User: How can a binder suit a surface where exposed hydrophobic side chains lie among acidic and basic ones? The target is a putative PD-(D/E)XK nuclease superfamily protein from a viral metagenome.

Target sequence: MEELTFDKKTHRYKLAGVVIPSVTQIIREAGLTNLDWIDKELLEAKADLGKKTHSATELYDKGTLDIEKLHPILKAYLNSWIKFRTDYNFIPTEIELQLFHSPYRYAGRIDRVGLLDKDLAIVEIKSGTIQKTNAIQTAGYSELYNYNKKKSKQIKRRMAVYLSPDNYKIEEHKNRDDISVFYASLTIYNFKRGAK

Starting 91-residue minibinder: MTLLEKIQKQLENRENMTEEQALELAHDFSIAAATEPPTEESKAQRRKLVEAFKELLSFFGEVTVSETENGVRIEFKKDEDSTSFDIVGLN

Structure prediction before any mutation:
């Protein structure tokens, strides 16, 4: 069995010591996301807030969060996550699930796998506003989860939850072409690196 | 530079922004206002930014600015969908 590792310092996945791309790296390298428009220090602040929000939601769902010690802005984001879980009766069964796709040689960390109205679903947590490319991300994650599972155990729904202070928006990703866009992105990634 | 000052500088390129970028920056404005302590100077800056975001977002859809207990709410509507941003620290 090939061993998947993640180096926090370089943000790189390795499979048996060989660097492999993540879902988000594949999408970015294909040119579907562009961060050049935003001030780098502002981007760093946004990234830091996003990490802290993800950590708060993770600890909350695991039952280990000390809510009373959260900064008020993080508590506001967390309240939005709690509201979503209540409103949609979302029951997480996997939290920050790290997987790799052996044949296609890519990896990812799925924010949540769980139940939405009895359907197994991916739920991606975002701090911010709707970004259409997230549909390609959840497609890549769905393939990552499903490729080695029989149909009865496969992800059926894909959703992004966009957290704001004390409110949220959702986008359910239903476009069957999203996976084709992800595969095209992987092809572009492999072409740029000279790997086939 | 403060985050509010960086956001103000980003708006110099507002004519080239997509709807997604404009909404993302409006979210960033809301968060910066909520996390940075207000000063008399930054209160004036926040009011100018509210007007600037009203103009920017109006290019893409309907914008309403209403008073809240702690500041204003910028509401953006397009295609029967609505997004709002609370801006604090104006009083």
């Amino acid at each position: 069995m090939e061993e998947l590792t993640f180096d926090k310092k370089t943000h790189r996945y390795k499979l048996a010591g060989v660097v492999i791309p993540s879902v988000t790296q594949i999408i970015r390298e294909a040119g579907l996301t562009n961060l050049d428009w935003i001030d780098k220090e502002l981007l760093e602040a946004k990234a830091d807030l996003g990490k802290k929000t993800h950590s708060a939601t993770e600890l909350y769902d695991k039952g280990t969060l000390d809510i009373e010690k959260l900064h008020p802005i993080l508590k506001a984001y967390l309240n939005s996550w709690i509201k979503f879980r209540t409103d949609y009766n979302f029951i997480p069964t996997e939290i920050e699930l790290q997987l790799f796709h052996s044949p296609y040689r890519y990896a990812g960390r799925i924010d949540r796998v769980g139940l939405l109205d009895k359907d197994l679903a991916i739920v991606e947590i975002k701090s911010g506003t709707i970004q259409k490319t997230n549909a390609i991300q959840t497609a890549g994650y769905s393939e990552l989860y499903n490729y080695n599972k029989k149909k009865s155990k496969q992800i059926k729904r894909r959703m992004a939850v966009y957290l704001s202070p004390d409110n949220y928006k959702i986008e359910e990703h239903k476009n069957r072409d999203d996976i084709s866009v992800f595969y095209a992105s992987l092809t572009i990634y492999n072409f740029k690196r000279g790997a086939k | 530079m403060t985050l509010l000052e960086k956001i103000q500088k980003q708006l110099e390129n507002r004519e080239n922004m997509t709807e997604e970028q404009a909404l993302e920056l409006a979210h960033d404005f809301s968060i910066a206002a909520a996390t940075e302590p207000p000063t008399e100077e930054s209160k004036a800056q926040r009011r100018k930014l509210v007007e600037a975001f009203k103009e920017l977002l109006s290019f893409f859809g309907e914008v309403t600015v209403s008073e809240t207990e702690n500041g204003v709410r910028i509401e953006f509507k397009k295609d029967e969908d609505s997004t709002s941003f609370d801006i604090v620290g104006l009083n």

Reply: It has to balance covering nonpolar surface against the cost of taking water away from charges. Every structure and binding effect here is computed from a model of the interface, not measured.

User: Does the K6R, D28L variant bind more tightly than the starting design?

Reply: Yes, it is predicted to, and it becomes the parent, the design that further changes build on. R6 keeps a salt bridge to target D39, loses the one to E41 and reaches L42. On the binder's second helix, L28 trades aspartate's salt bridge with target K46 for packing against I38, L42 and K46. Covering that hydrophobic patch plausibly helps, though neither change is tested alone.

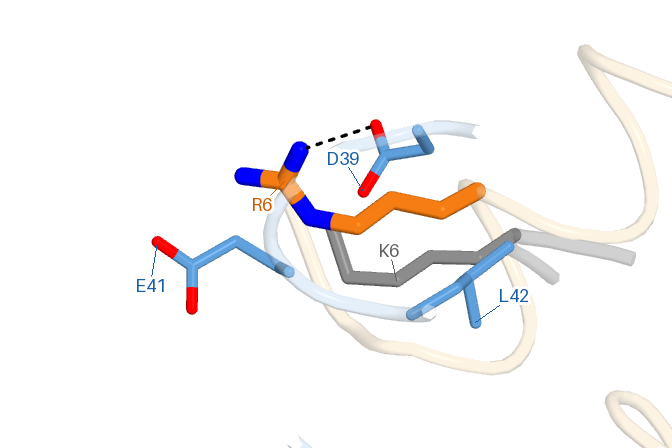
K6R, with the old side chain gray, the new one orange, and target D39, E41 and L42 blue. The close-ups each come from a single predicted structure, whose polar contacts are dashed; the text goes by what most predictions agree on, which may be fewer bonds.

User: How does L3M with R73K compare with the parent in affinity?

Reply: It matches closely in the prediction, so the parent stays. Methionine touches target E41 and L42 just as leucine does. K73 loses arginine's salt bridge to target D166, which suggests that this pair is dispensable here.

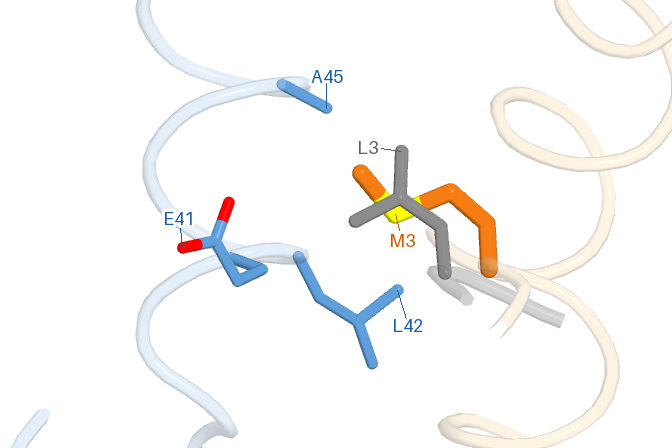
L3M beside target E41, L42 and A45.

User: Is binding worse or better with E20D and S82Y?

Reply: Neither; predicted binding is unchanged, and the parent stands. Neither acid at binder position 20 has a lasting partner. The backbone hydrogen bond from S82 to target K169 disappears with tyrosine, at no apparent net cost.

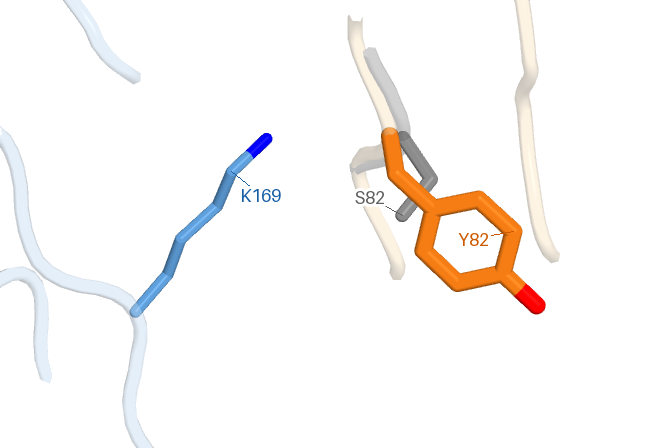
S82Y near target K169, with the old binder laid onto the new pose.

User: Do R6K, I7L and L28I tighten binding?

Reply: No, the variant is expected to bind just as tightly, and is set aside. K6 regains the salt bridge to target E41, while the swapped isomers keep their partners, including target L42. Binder Q10 loses some packing, but the overall chemistry is much the same.

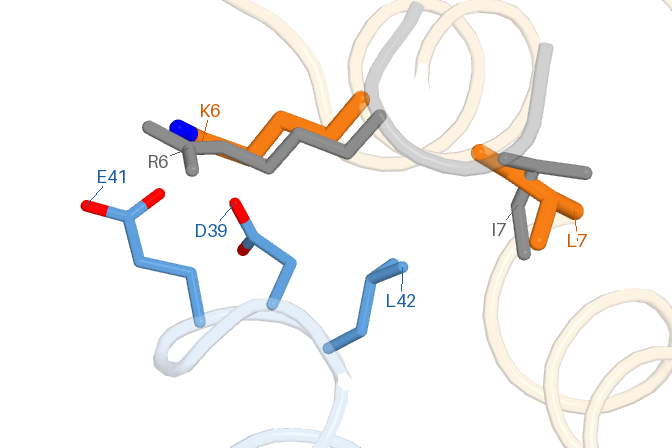
R6K and I7L beside target D39, E41 and L42.

User: How does R6K with H27D compare?

Reply: Its modelled affinity is about level with that of the parent, which stays. K6 again pairs with target D39 and E41. H27 hydrogen-bonds to the backbone of target S127; D27 uses that of T129 instead and adds a salt bridge to K46. Small packing losses elsewhere, or the cost of dehydrating charges, may offset the extra pairs.

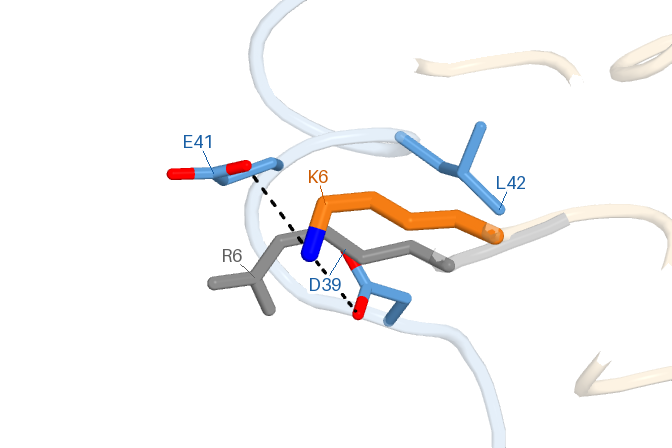
R6K with target D39, E41 and L42.

User: Is binding worse or better with E24T and L25Y?

Reply: Neither, by prediction, so both are dropped. T24 gives up glutamate's polar bonds to target K46 and T129 and lies against W37 and I38. Where L25 only grazes target W37, Y25 meets W37 and L42 and bonds to the D39 backbone. Binder Q10 meanwhile loses its hydrogen bonds, so gains and losses may cancel.

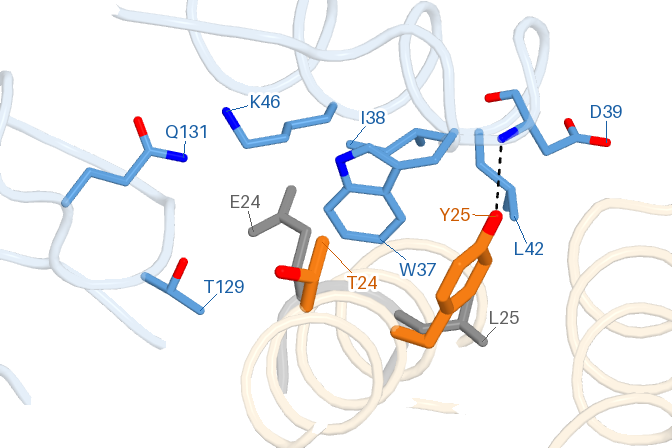
E24T and L25Y among target W37, I38, D39, L42, K46 and T129.

User: Does the S30M, D86P variant bind more tightly than the parent?

Reply: Yes, more tightly in the model, and both changes carry forward. S30 has no stable partner, whereas M30 reaches target P165. P86 keeps aspartate's contact with that proline and adds target D166. Extra nonpolar contact could explain the gain, as could removing an acid near D166; this trial cannot separate them.

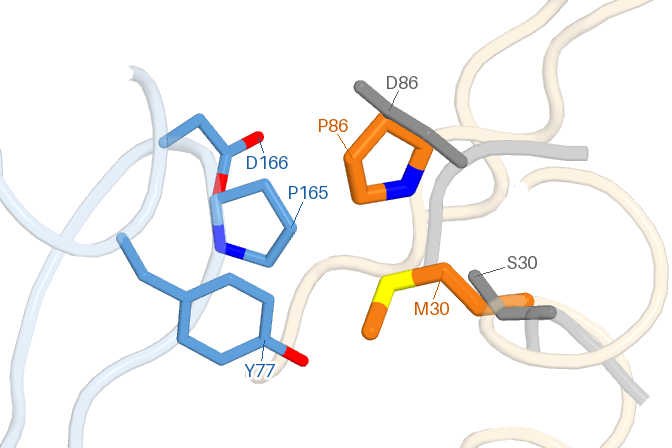
D86P and S30M near target Y77, P165 and D166.

User: How do R6D and I7E fare against this parent?

Reply: They fall far short in predicted affinity and are discarded. D6 replaces the salt bridge to target D39 with a negative charge close to both D39 and E41. E7 still touches target L42, but offers it a charged side chain in place of a hydrocarbon. Repulsion and poorer hydrophobic matching are both likely contributors.

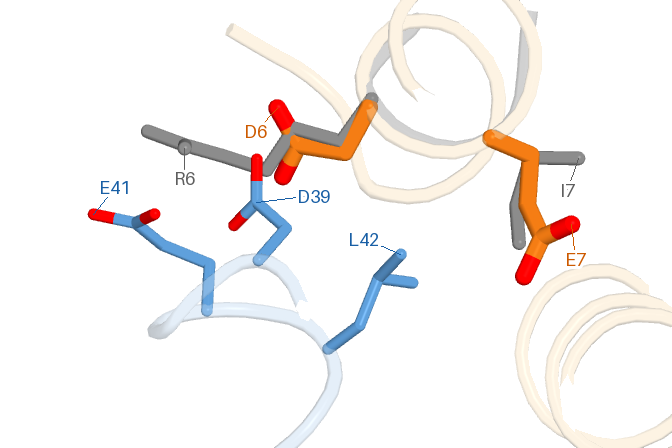
R6D and I7E beside target D39, E41 and L42.

User: Is binding worse or better with L25Q and A34I?

Reply: Far worse, as computed, and the parent stays. In the parent, L25 brushes target W37 and A34 rests against target I73. The variant cannot be placed reliably, so its contacts offer no explanation.

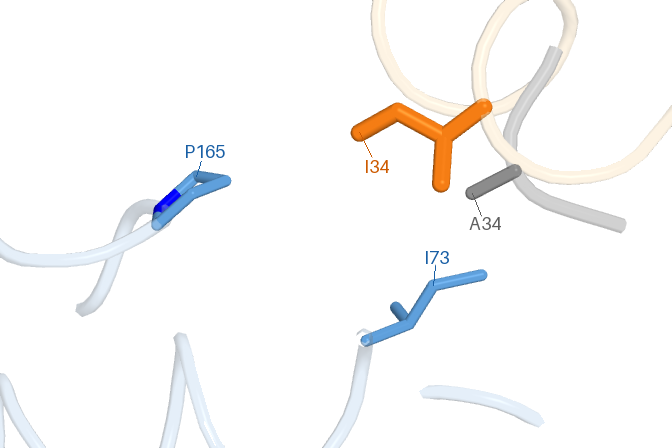
A34I near target I73 and P165.

User: Does the L3Q, R6F, Q10R variant hold the target more tightly?

Reply: No, it is predicted to bind much less tightly, and is not kept. Q3 retains target L42 but loses E41 and A45. F6 lies across target W37, I38, D39 and L42, yet cannot form arginine's salt bridge. R10 touches target W37 but lacks glutamine's hydrogen bonds to the W37 and D39 backbone. The new packing apparently cannot replace what the binder's first helix loses.

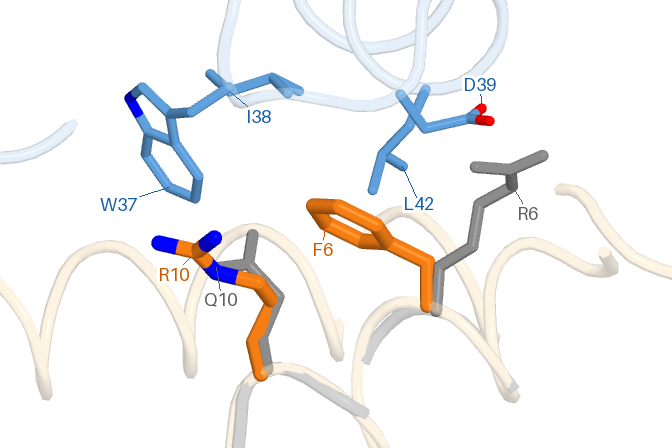
R6F and Q10R by target W37, I38, D39 and L42, with the old binder laid onto the new pose.

User: Where does I7V with T83N stand in affinity?

Reply: Close to the parent in the prediction, so nothing carries forward. The smaller valine still reaches target L42. N83 loses threonine's hydrogen bond to target K169, and binder P86 slips off target D166, seemingly without much penalty.

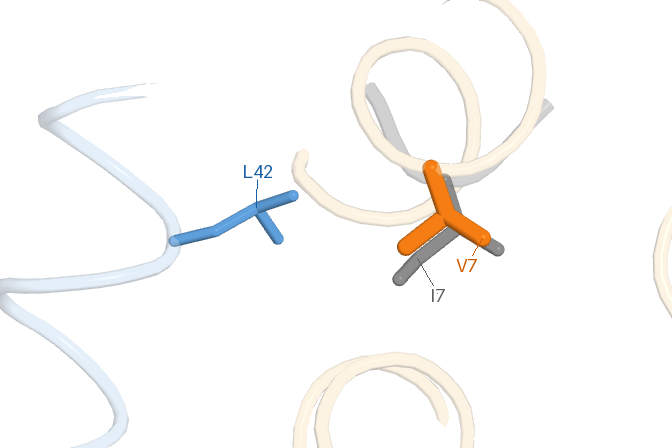
I7V beside target L42.

User: Is binding worse or better with I31A and D81T?

Reply: Worse, according to the model, and the parent remains. I31 fits against target A45, K46 and L49, while the short alanine only skims L49. T81 loses aspartate's salt bridge to target K169. Either loss could matter on this evidence.

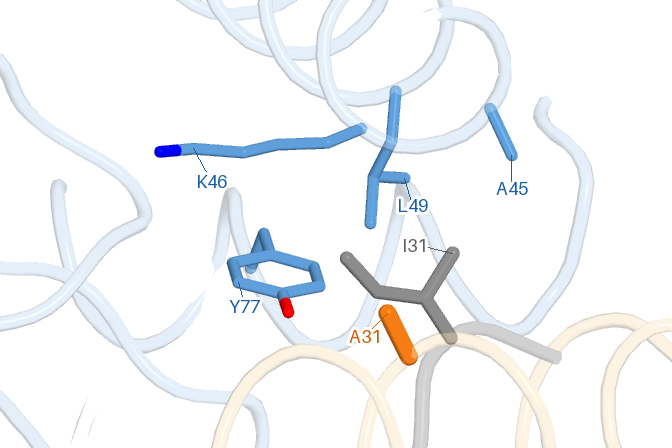
I31A among target A45, K46, L49 and Y77.

User: Do Q10Y, D81Q and P86N give tighter binding?

Reply: No, predicted binding is far weaker, and all are dropped. Y10 keeps the hydrogen bonds to the target backbone, but exchanges packing on target I38 and L42 for W37. Q81 loses target K169, and N86 loses D166 and hardly reaches P165. Binder A34 and R73 also lose their partners, so no single change can take the blame.

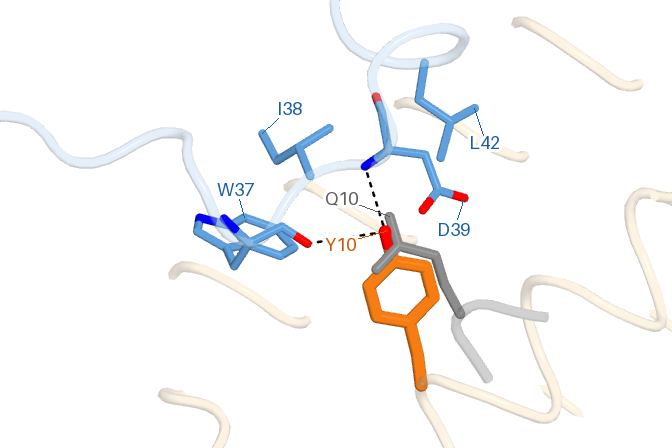
Q10Y beside target W37, I38, D39 and L42.

User: How does D81N with S84G compare with the parent?

Reply: Its computed affinity is about the same, leaving the parent in place. N81 gives up the salt bridge to target K169, and G84 loses a marginal contact with target D166. That bridge therefore looks expendable, which points toward I31A, and toward Q10Y or P86N, in the previous two trials.

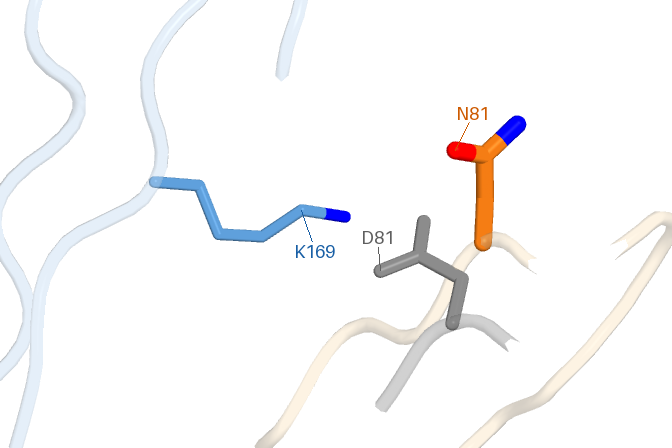
D81N near target K169.

User: Is binding worse or better with E24M, H27N and P38V?

Reply: Better, by prediction, and this variant becomes the parent. M24 gives up glutamate's bonds to target K46 and T129, keeps W37 and adds Q131. N27 stays against target T129 but loses histidine's contacts with S127 and G128. Binder position 38 makes no persistent contact either way. Methionine may suit the tryptophan's surroundings better than a charge does, but its effect is not isolated.

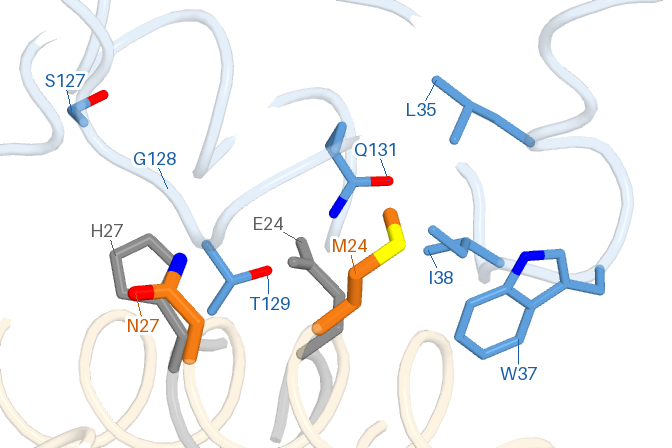
E24M and H27N among target W37, S127, G128, T129 and Q131.

User: Which design is best overall?

Reply: That last variant, predicted to bind far better than the start, with a confidently modelled interface. It carries K6R, E24M, H27N, D28L, S30M, P38V and D86P.

Final sequence: MTLLERIQKQLENRENMTEEQALMLANLFMIAAATEPVTEESKAQRRKLVEAFKELLSFFGEVTVSETENGVRIEFKKDEDSTSFPIVGLN

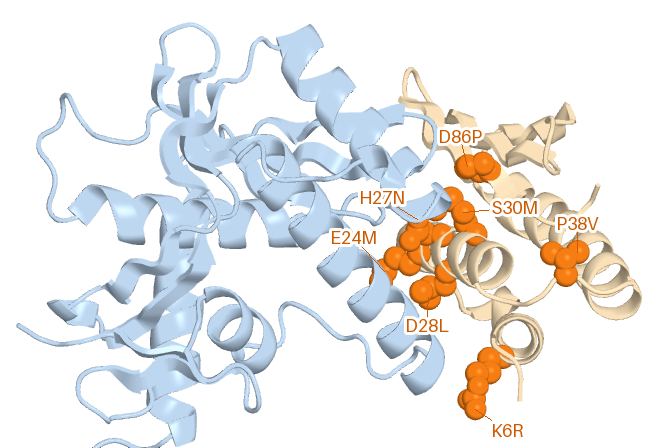
The final complex, with the target pale blue, the binder pale orange and side chains that differ from the start as orange spheres.

User: What does this target want from a binder?

Reply: On the binder's first helix, the predictions favor arginine or lysine at position 6, facing target D39 and E41, and an aliphatic residue at 7 against target L42. Glutamine at 10 supplies hydrogen bonds to the target backbone.

On the second helix, they favor nonpolar cover: methionine at 24 by target W37, leucine or isoleucine at 28 over I38 and L42, methionine at 30 on P165, and isoleucine at 31 against A45, K46 and L49. Binder P86 also covers target P165, while salt bridges to target D166 and K169 each appear optional.

Because the changes come in groups, these assignments are inferences. With that caution, the predictions argue against acids at binder positions 6 and 7, shrinking 31 to alanine, pairing L25Q with A34I, and combinations that put a bulkier residue at 10.